# Fitting a minibinder to a SnoaL-like protein

How can a small helical protein cover a surface where oily side chains lie among charged ones? Burying hydrocarbon is generally favorable, but a charge pulled away from water needs a partner in return. This site on a SnoaL-like domain-containing protein from Mycobacterium presents both kinds of chemistry to an 85-residue minibinder. All structures and outcomes here are computed rather than measured.

Target sequence: MGDAAEGQVVERYLECLAAHDWDGLADTIAEEGLTREGPFCDAVEGKARYIAFLRKACTALEGHRLHVRRVSHVDSRVSYAELSETFDVDGVATTWPECILFERDDDGLISHVSVFFKQRPAGA

Starting binder: MDEEEIVYKIRELFIKLINVFANDDDDDDDKKILKSLIEELIEIMKQLSPDQRKKVKNRFLRYLVIFFKVYDDLKDDDDEDEDED

Structure prediction before any mutation:
Amino acid sequence: MGDAAEGQVVERYLECLAAHDWDGLADTIAEEGLTREGPFCDAVEGKARYIAFLRKACTALEGHRLHVRRVSHVDSRVSYAELSETFDVDGVATTWPECILFERDDDGLISHVSVFFKQRPAGA
Amino acid sequence: MDEEEIVYKIRELFIKLINVFANDDDDDDDKKILKSLIEELIEIMKQLSPDQRKKVKNRFLRYLVIFFKVYDDLKDDDDEDEDED
Repeated sequence: MGDAAEGQVVERYLECLAAHDWDGLADTIAEEGLTREGPFCDAVEGKARYIAFLRKACTALEGHRLHVRRVSHVDSRVSYAELSETFDVDGVATTWPECILFERDDDGLISHVSVFFKQRPAGA
Repeated sequence: MDEEEIVYKIRELFIKLINVFANDDDDDDDKKILKSLIEELIEIMKQLSPDQRKKVKNRFLRYLVIFFKVYDDLKDDDDEDEDED
């Protein structure tokens, strides 16, 4: 592991997610101890369960795609990604802005994912 | 039912749904559990006023879309896979 490579695992994760490349995404994730906290404090624990969740969720979201605006690396362990995910609802593109906190383990692999959605006001 | 109670019930349903949905090897028991939980979600949504339903949709849209799509797929399960080999 080198200093130049320590943040690249998050960029690879996001690239794989955008491509729906689940094998590539799996290579970015710690084999043991992975935890994911969703926007409602909903938890998924374990690498295999997290990948199954992502694959099935992205399949269920018609036309799912994402756009990464910025990845910011705090240190060798903590990174933040600002992104939006777009999916079609009855043929109409709906974009959901979010921030994802990533934590990496001693081997530089992703070991924690925490997802924050912007909360939109009820109707206007 | 007030707005805070509605949000609590729906969030608790999503926690259960996500836990079953994340199972790597979907079997018939998991499909039955998913279907039952989604039917409970639909029942709650039917009890909401139009204003309440709009607020719930605005807050939970992404997961509502996911699980209503899953439900549609599960309702069609009396037909076998329609592969185009």

Every edit is in the binder, and each variant is made from, and compared with, the best design so far.

## The first helix and its adjoining loop

Variant 1. What happens on changing Asn19 to Asp in the first helix?

Result: The ranking is about the same, so Asn stays. Asn19 hydrogen-bonds to target Arg49. Asp keeps the backbone hydrogen bond and turns the side-chain interaction into a salt bridge, whose attraction may be offset by the cost of shedding water.

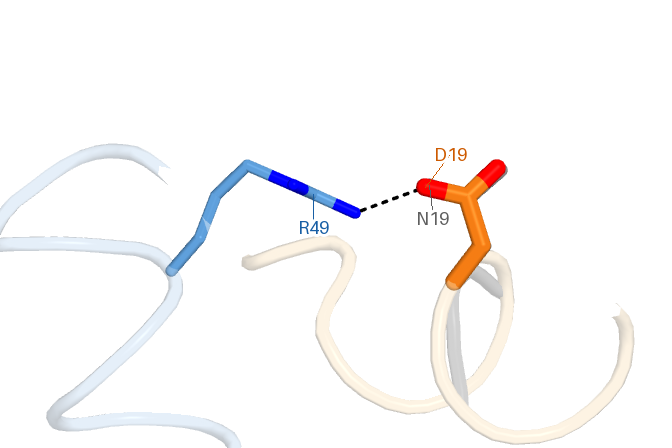
Asn19 to Asp beside target Arg49, with the old side chain gray, the new one orange and the target blue. The close-ups each come from a single predicted structure, whose polar contacts are dashed; a bond that most other predictions lack is treated as absent in the text.

Variant 2. Does shortening Ile15 to Val, one turn away, matter?

Result: The variant ranks about level and is set aside. Both side chains rest against target Asp42, suggesting that the extra carbon of Ile adds little.

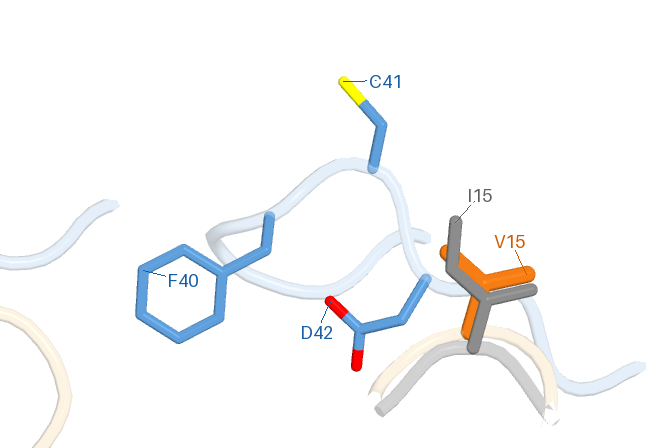
Ile15 to Val, with target Phe40, Cys41 and Asp42.

Variant 3. What follows from changing Asn19 to Trp?

Result: This is expected to be a far weaker binder and is dropped. Asn19 hydrogen-bonds to target Arg49, whereas the Trp variant cannot be placed reliably on the target. Since Asp is tolerated, the position probably needs a small polar group.

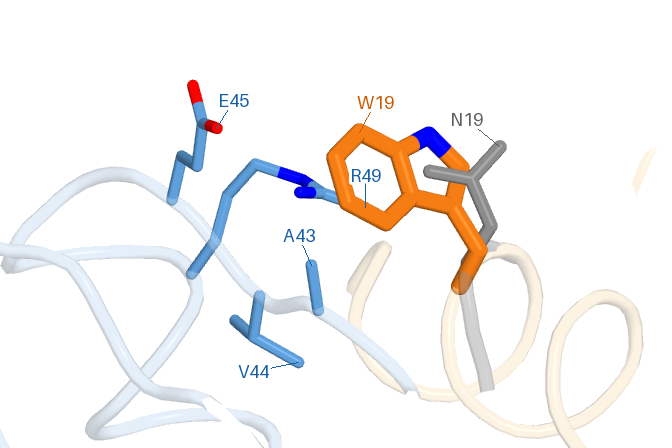
Asn19 to Trp, overlaid on the earlier pose near target Val44, Glu45 and Arg49.

Variant 4. How does adding a hydroxyl, Phe21 to Tyr, affect the design?

Result: Its rank hardly moves, and Phe remains. Both rings lie against target Phe53, Lys56 and Ala57, and Tyr adds hydrogen bonds to the backbone of the latter two. Losses elsewhere may cancel that gain: binder Asp26 gives up its salt bridge with target Lys56, and binder Tyr63 leaves target Pro39.

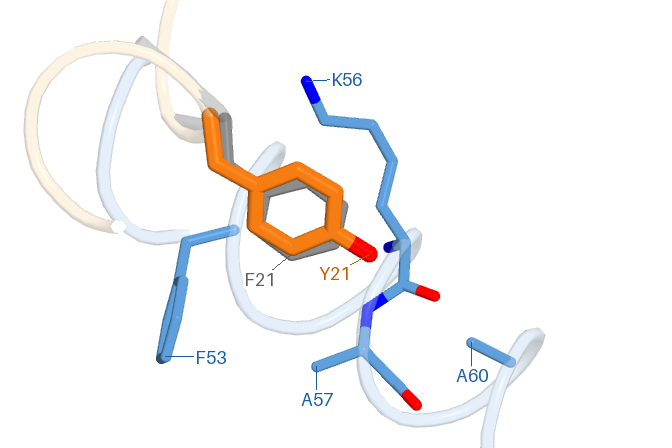
Phe21 to Tyr, with target Phe53, Lys56 and Ala57.

Variant 5. What comes of removing a loop charge with Asp24 to Asn?

Result: Predicted binding is essentially unchanged, and the edit is not kept. Asp24 touches target Ala52 while Asn finds no lasting partner, so that contact appears dispensable.

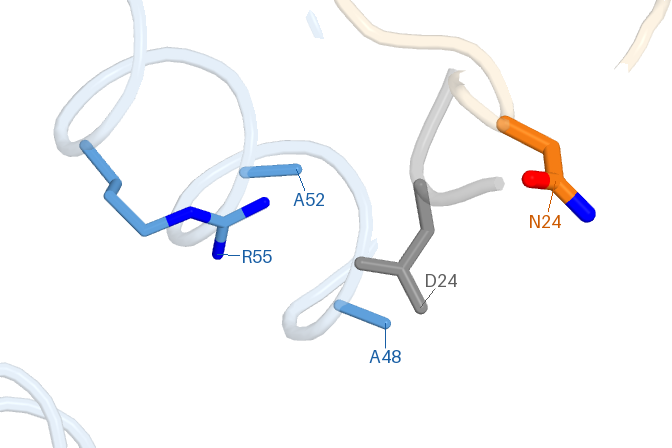
Asp24 to Asn, near target Ala48, Ala52 and Arg55.

## The face of the third helix

Variant 6. What does Ile66 to Phe do in the third helix?

Result: The variant ranks lower, so Ile stays. Either residue meets target Ala57, Ala60 and Leu61, but with Phe, binder Arg62 and Val65 lose target Leu61, and binder Arg11 loses target Phe40. Binder Tyr63 and Val65 newly reach target Asp42 and Val89, respectively. The larger ring may disturb its neighbors' fit.

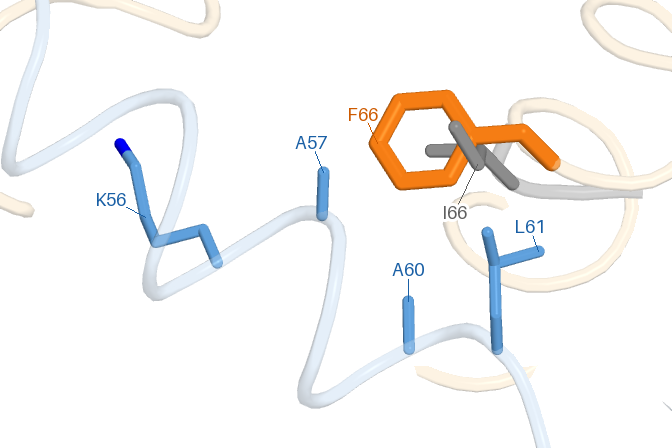
Ile66 to Phe, with target Ala57, Ala60 and Leu61.

Variant 7. How do Arg11 to Ala, Phe60 to Leu and Lys69 to Ala fare together?

Result: The combination ranks far lower and is discarded. Beforehand, binder Arg11 (first helix) and Phe60 (third) touch target Phe40, and binder Lys69 touches target Ala60. Afterward, no dependable binding arrangement emerges. Smaller side chains may cover too little surface, but no single edit can be blamed.

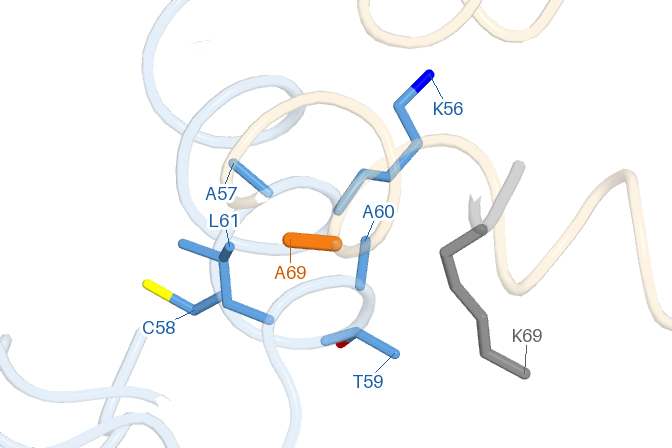
Lys69 to Ala, overlaid on the earlier pose near target Thr59, Ala60 and Leu61.

Variant 8. What happens when a ring replaces a charge, Arg62 to Phe?

Result: The variant is expected to be a stronger binder and becomes the best design so far. Arg62 forms salt bridges with target Glu85 and Glu98 while lying among target Leu61, Phe87 and Phe117. Phe gives up the bridges, keeps those hydrophobic neighbors, and also fits against target Trp96 and Glu85. Binder Tyr63 gains contact with target Asp42. This largely aromatic pocket plausibly suits a ring better than a charge that must shed water to enter.

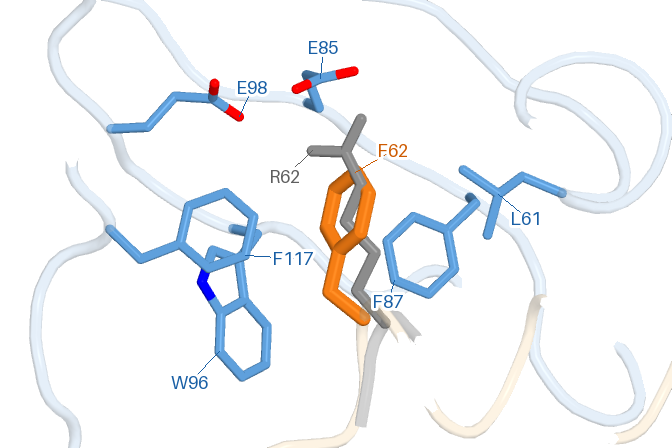
Arg62 to Phe, among target Leu61, Glu85, Phe87, Trp96, Glu98 and Phe117.

Variant 9. With binder Phe62 in place, what does Lys69 to Ile do?

Result: It ranks far lower, and Lys is retained. Both residues touch target Ala60. Elsewhere, binder Phe62 loses target Leu61 and Glu85, and binder Asn58 loses its hydrogen bond to the backbone of target Arg120, although binder Val65 gains target Val89. The branched side chain may shift how the helix sits.

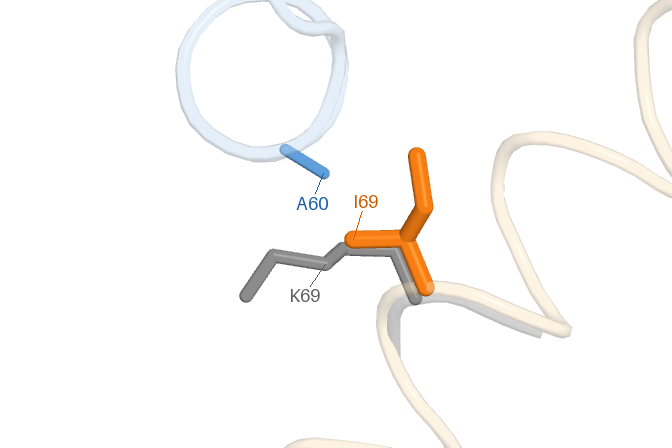
Lys69 to Ile, beside target Ala60.

## Across both contact helices

Variant 10. Does moving a branch, Ile18 to Leu, matter in the first helix?

Result: A weaker binder is expected, so Leu is rejected. Both isomers contact target Asp42 and Phe53, and the contacts do not explain the difference.

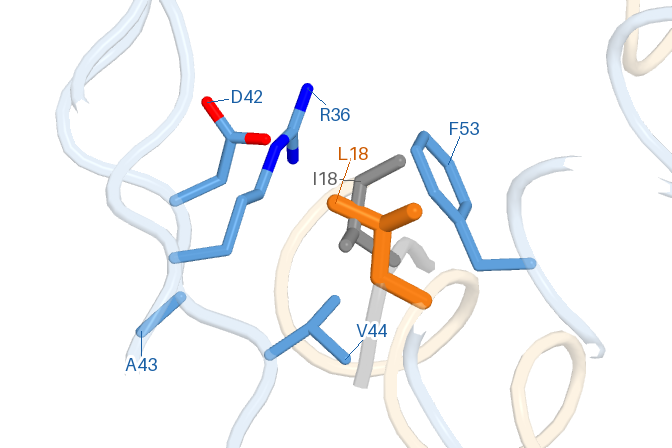
Ile18 to Leu, with target Asp42, Val44 and Phe53.

Variant 11. What is the joint effect of Arg59 to Leu, Val65 to Ile and Lys69 to Arg in the third helix?

Result: The variant ranks lower and is not kept. Binder residue 59 still grazes target Phe40 but no longer Trp96, residue 65 trades target Leu61 for Val89 while keeping Phe87, and residue 69 stays against target Ala60. Hydrogen bonds from binder Asn23 to target Arg49 and from binder Asn58 to target Arg120 disappear. These losses may contribute, but the edits cannot be separated.

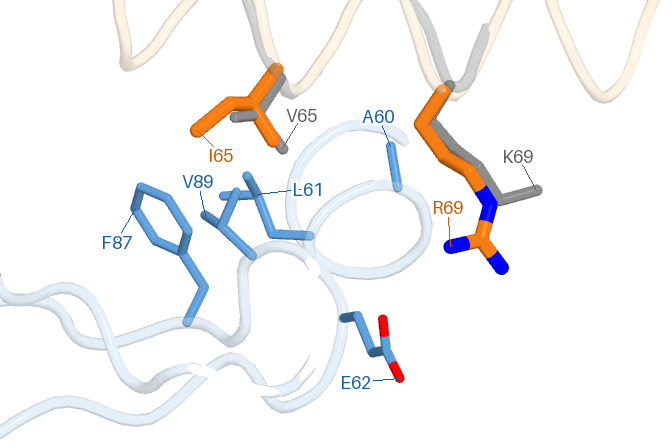
Val65 to Ile and Lys69 to Arg, with target Ala60, Leu61, Phe87 and Val89.

Variant 12. What about Phe21 to Lys, Ala22 to Glu and Asp24 to Glu, where the first helix meets the loop?

Result: This set ranks far lower and is dropped. Binder residues 21 and 24 lose their steady contacts, and residue 22 exchanges target Val44 and Arg49 for a salt bridge with target Lys56. Binder Asn19 and Asn23 lose hydrogen bonds to target Arg49, though new contacts form, including binder Ile18 with target Val44. Putting charges on a hydrophobic patch probably rearranges this region.

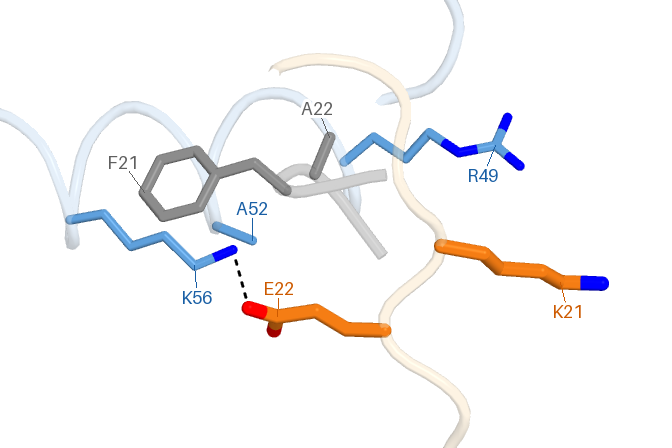
Ala22 to Glu and Phe21 to Lys near target Arg49, Ala52 and Lys56, with the old binder overlaid on the new pose.

Variant 13. How does the design respond to Ile18 to Val, Asn58 to Ala and Leu61 to Gln?

Result: It ranks higher, and all three edits enter the best design so far. Binder Val18 keeps target Asp42 and Phe53. In the third helix, Ala58 retains target Ala122 but loses target Arg120, hydrogen bond included, while Gln61 lies against target Trp96 as Leu does. The contacts leave the gain unexplained, and no edit earns individual credit.

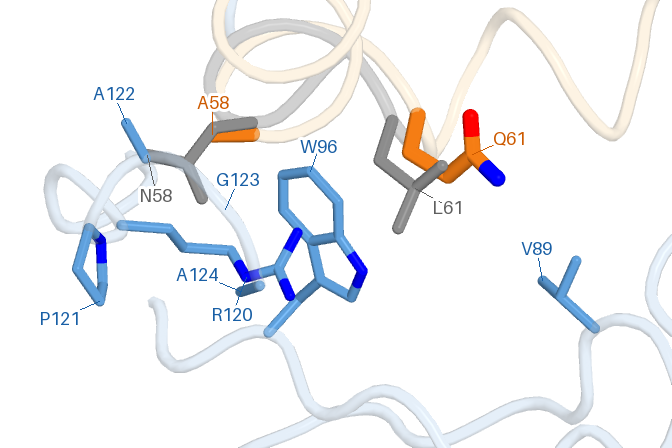
Asn58 to Ala and Leu61 to Gln, with target Trp96, Arg120 and Ala122.

Variant 14. What follows from Asn23 to Thr, Arg59 to Asn and Ile66 to Pro?

Result: The variant is expected to be a far weaker binder and is discarded. In the loop, Thr23 keeps a backbone hydrogen bond to target Lys56 but lacks the bond to target Arg49. Binder residue 59 only brushes the target in either form, and Pro66 retains target Ala57, Ala60 and Leu61. Proline, having no backbone NH, may strain the helix, though its effect is not isolated.

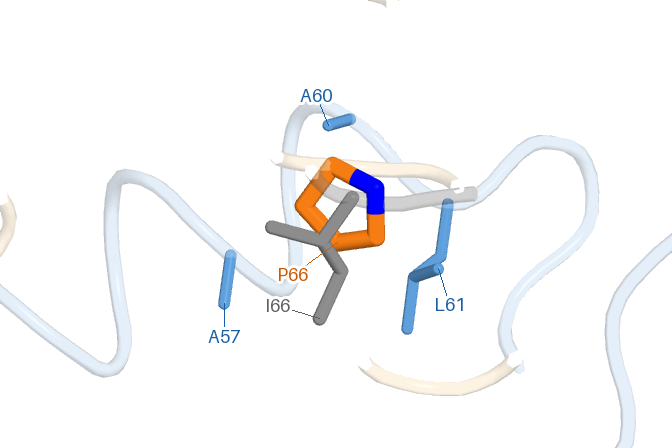
Ile66 to Pro, with target Ala57, Ala60 and Leu61.

Variant 15. What does Ile15 to Val do now that binder Val18 is nearby?

Result: The rank again holds about steady, and Ile stays. Contact with target Asp42 survives, so either length appears sufficient.

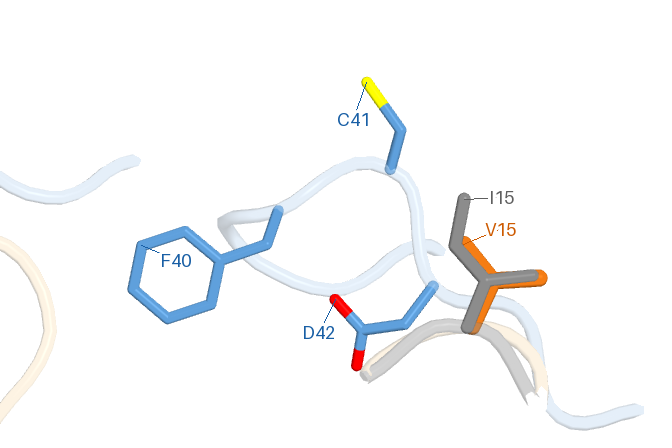
Ile15 to Val, beside target Phe40, Cys41 and Asp42.

Variant 16. What is the effect of Phe21 to Leu?

Result: Expected binding is similar, and Phe is retained. Leu loses target Ala57 but keeps target Phe53 and Lys56, including the backbone hydrogen bond to Lys56. Hydrophobic bulk seems to matter more here than aromaticity.

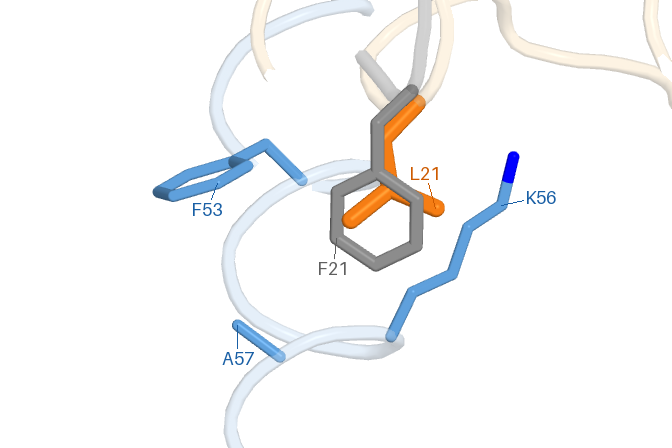
Phe21 to Leu, with target Phe53, Lys56 and Ala57.

Variant 17. How do Ile15 to Val, Lys55 to Glu and Val70 to Ile combine?

Result: They leave the ranking about level and are not adopted. Binder Val15 keeps target Asp42. Along the third helix, Glu55 meets target Ala122 more fully than Lys does, and Ile70 newly grazes target Ala60. These peripheral contacts seem to count for little.

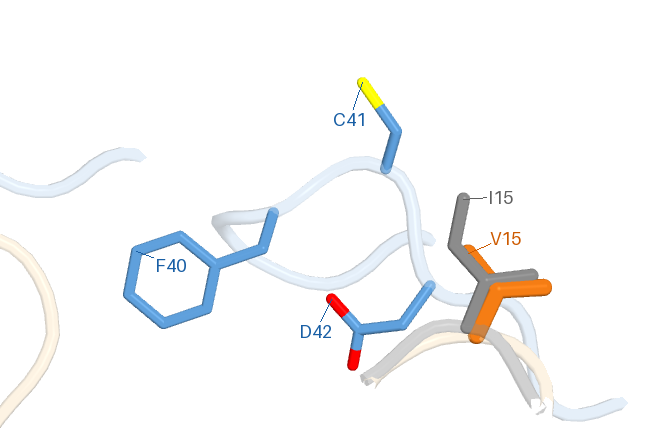
Ile15 to Val, near target Phe40, Cys41 and Asp42.

Variant 18. What happens with Asn19 to Asp, Phe21 to Leu and Ile33 to Glu?

Result: The variant ranks much the same and is set aside. Binder Asp19 again forms a salt bridge with target Arg49, and Leu21 again loses target Ala57, echoing the single edits. Residue 33, in the binder's second helix, has no persistent target contact either way.

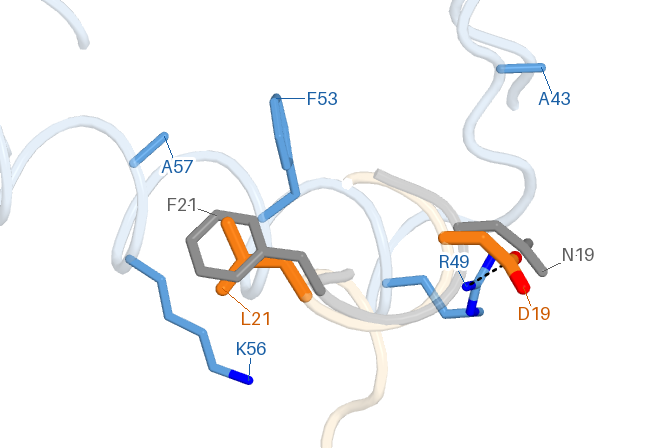
Phe21 to Leu and Asn19 to Asp, with target Arg49, Phe53 and Lys56.

Variant 19. What comes of Arg59 to Lys, Phe60 to Tyr and Asp83 to Glu?

Result: The ranking shows no clear change, and none is carried forward. Binder residue 59 still skims target Phe40 and Trp96, residue 60 still rests on target Phe40, and loop residue 83 still lacks a steady partner. Each edit preserves a charge or a ring, which may explain the tolerance.

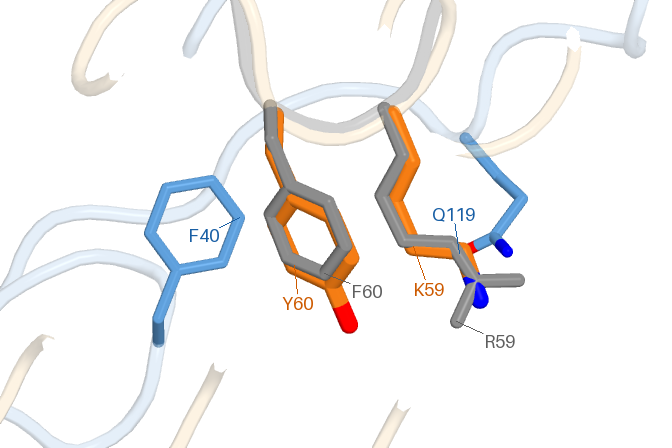
Phe60 to Tyr and Arg59 to Lys, with target Phe40 and Gln119.

## The whole interface

The overall best is variant 13, carrying Ile18 to Val, Asn58 to Ala, Leu61 to Gln and Arg62 to Phe. It is expected to be a far stronger binder than the start, and its interface is predicted with confidence.

Final binder: MDEEEIVYKIRELFIKLVNVFANDDDDDDDKKILKSLIEELIEIMKQLSPDQRKKVKARFQFYLVIFFKVYDDLKDDDDEDEDED

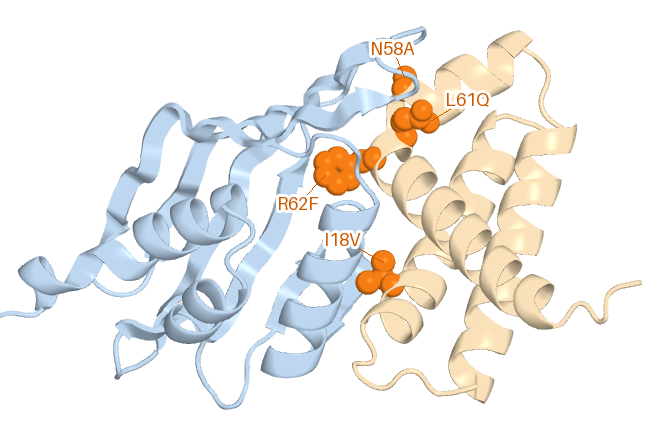
The final complex, with the target pale blue, the binder pale orange and side chains that differ from the start as orange spheres.

What does this target want from a binder? The predictions most clearly favor Phe over Arg at binder position 62, facing target Leu61, Phe87, Trp96 and Phe117, even at the price of salt bridges. On the same helix they favor Ile66 and Lys69 beside target Ala60, and accept Phe or Tyr at position 60 against target Phe40. Binder Tyr63, never edited, supplies modelled hydrogen bonds to target Arg36 and Asp42.

On the binder's first helix and loop, the predictions favor a small polar residue at 19, joined by Asn23, for target Arg49, and Phe, Tyr or Leu at 21 for target Phe53. Beta-branched Ile or Val suits binder positions 15 and 18 beside target Asp42, although the gain from Val18, Ala58 and Gln61 is supported only as a set.

The single edits to avoid in the binder are Trp at 19, Leu at 18, Phe at 66 and Ile at 69. Combined edits also caution against charges at 21 and 22, proline within the third helix, and trimming several contact residues at once. Overall, the predictions favor hydrophobic bulk where the target has a pocket to receive it, and an extra hydrogen bond or salt bridge does not by itself promise a higher rank.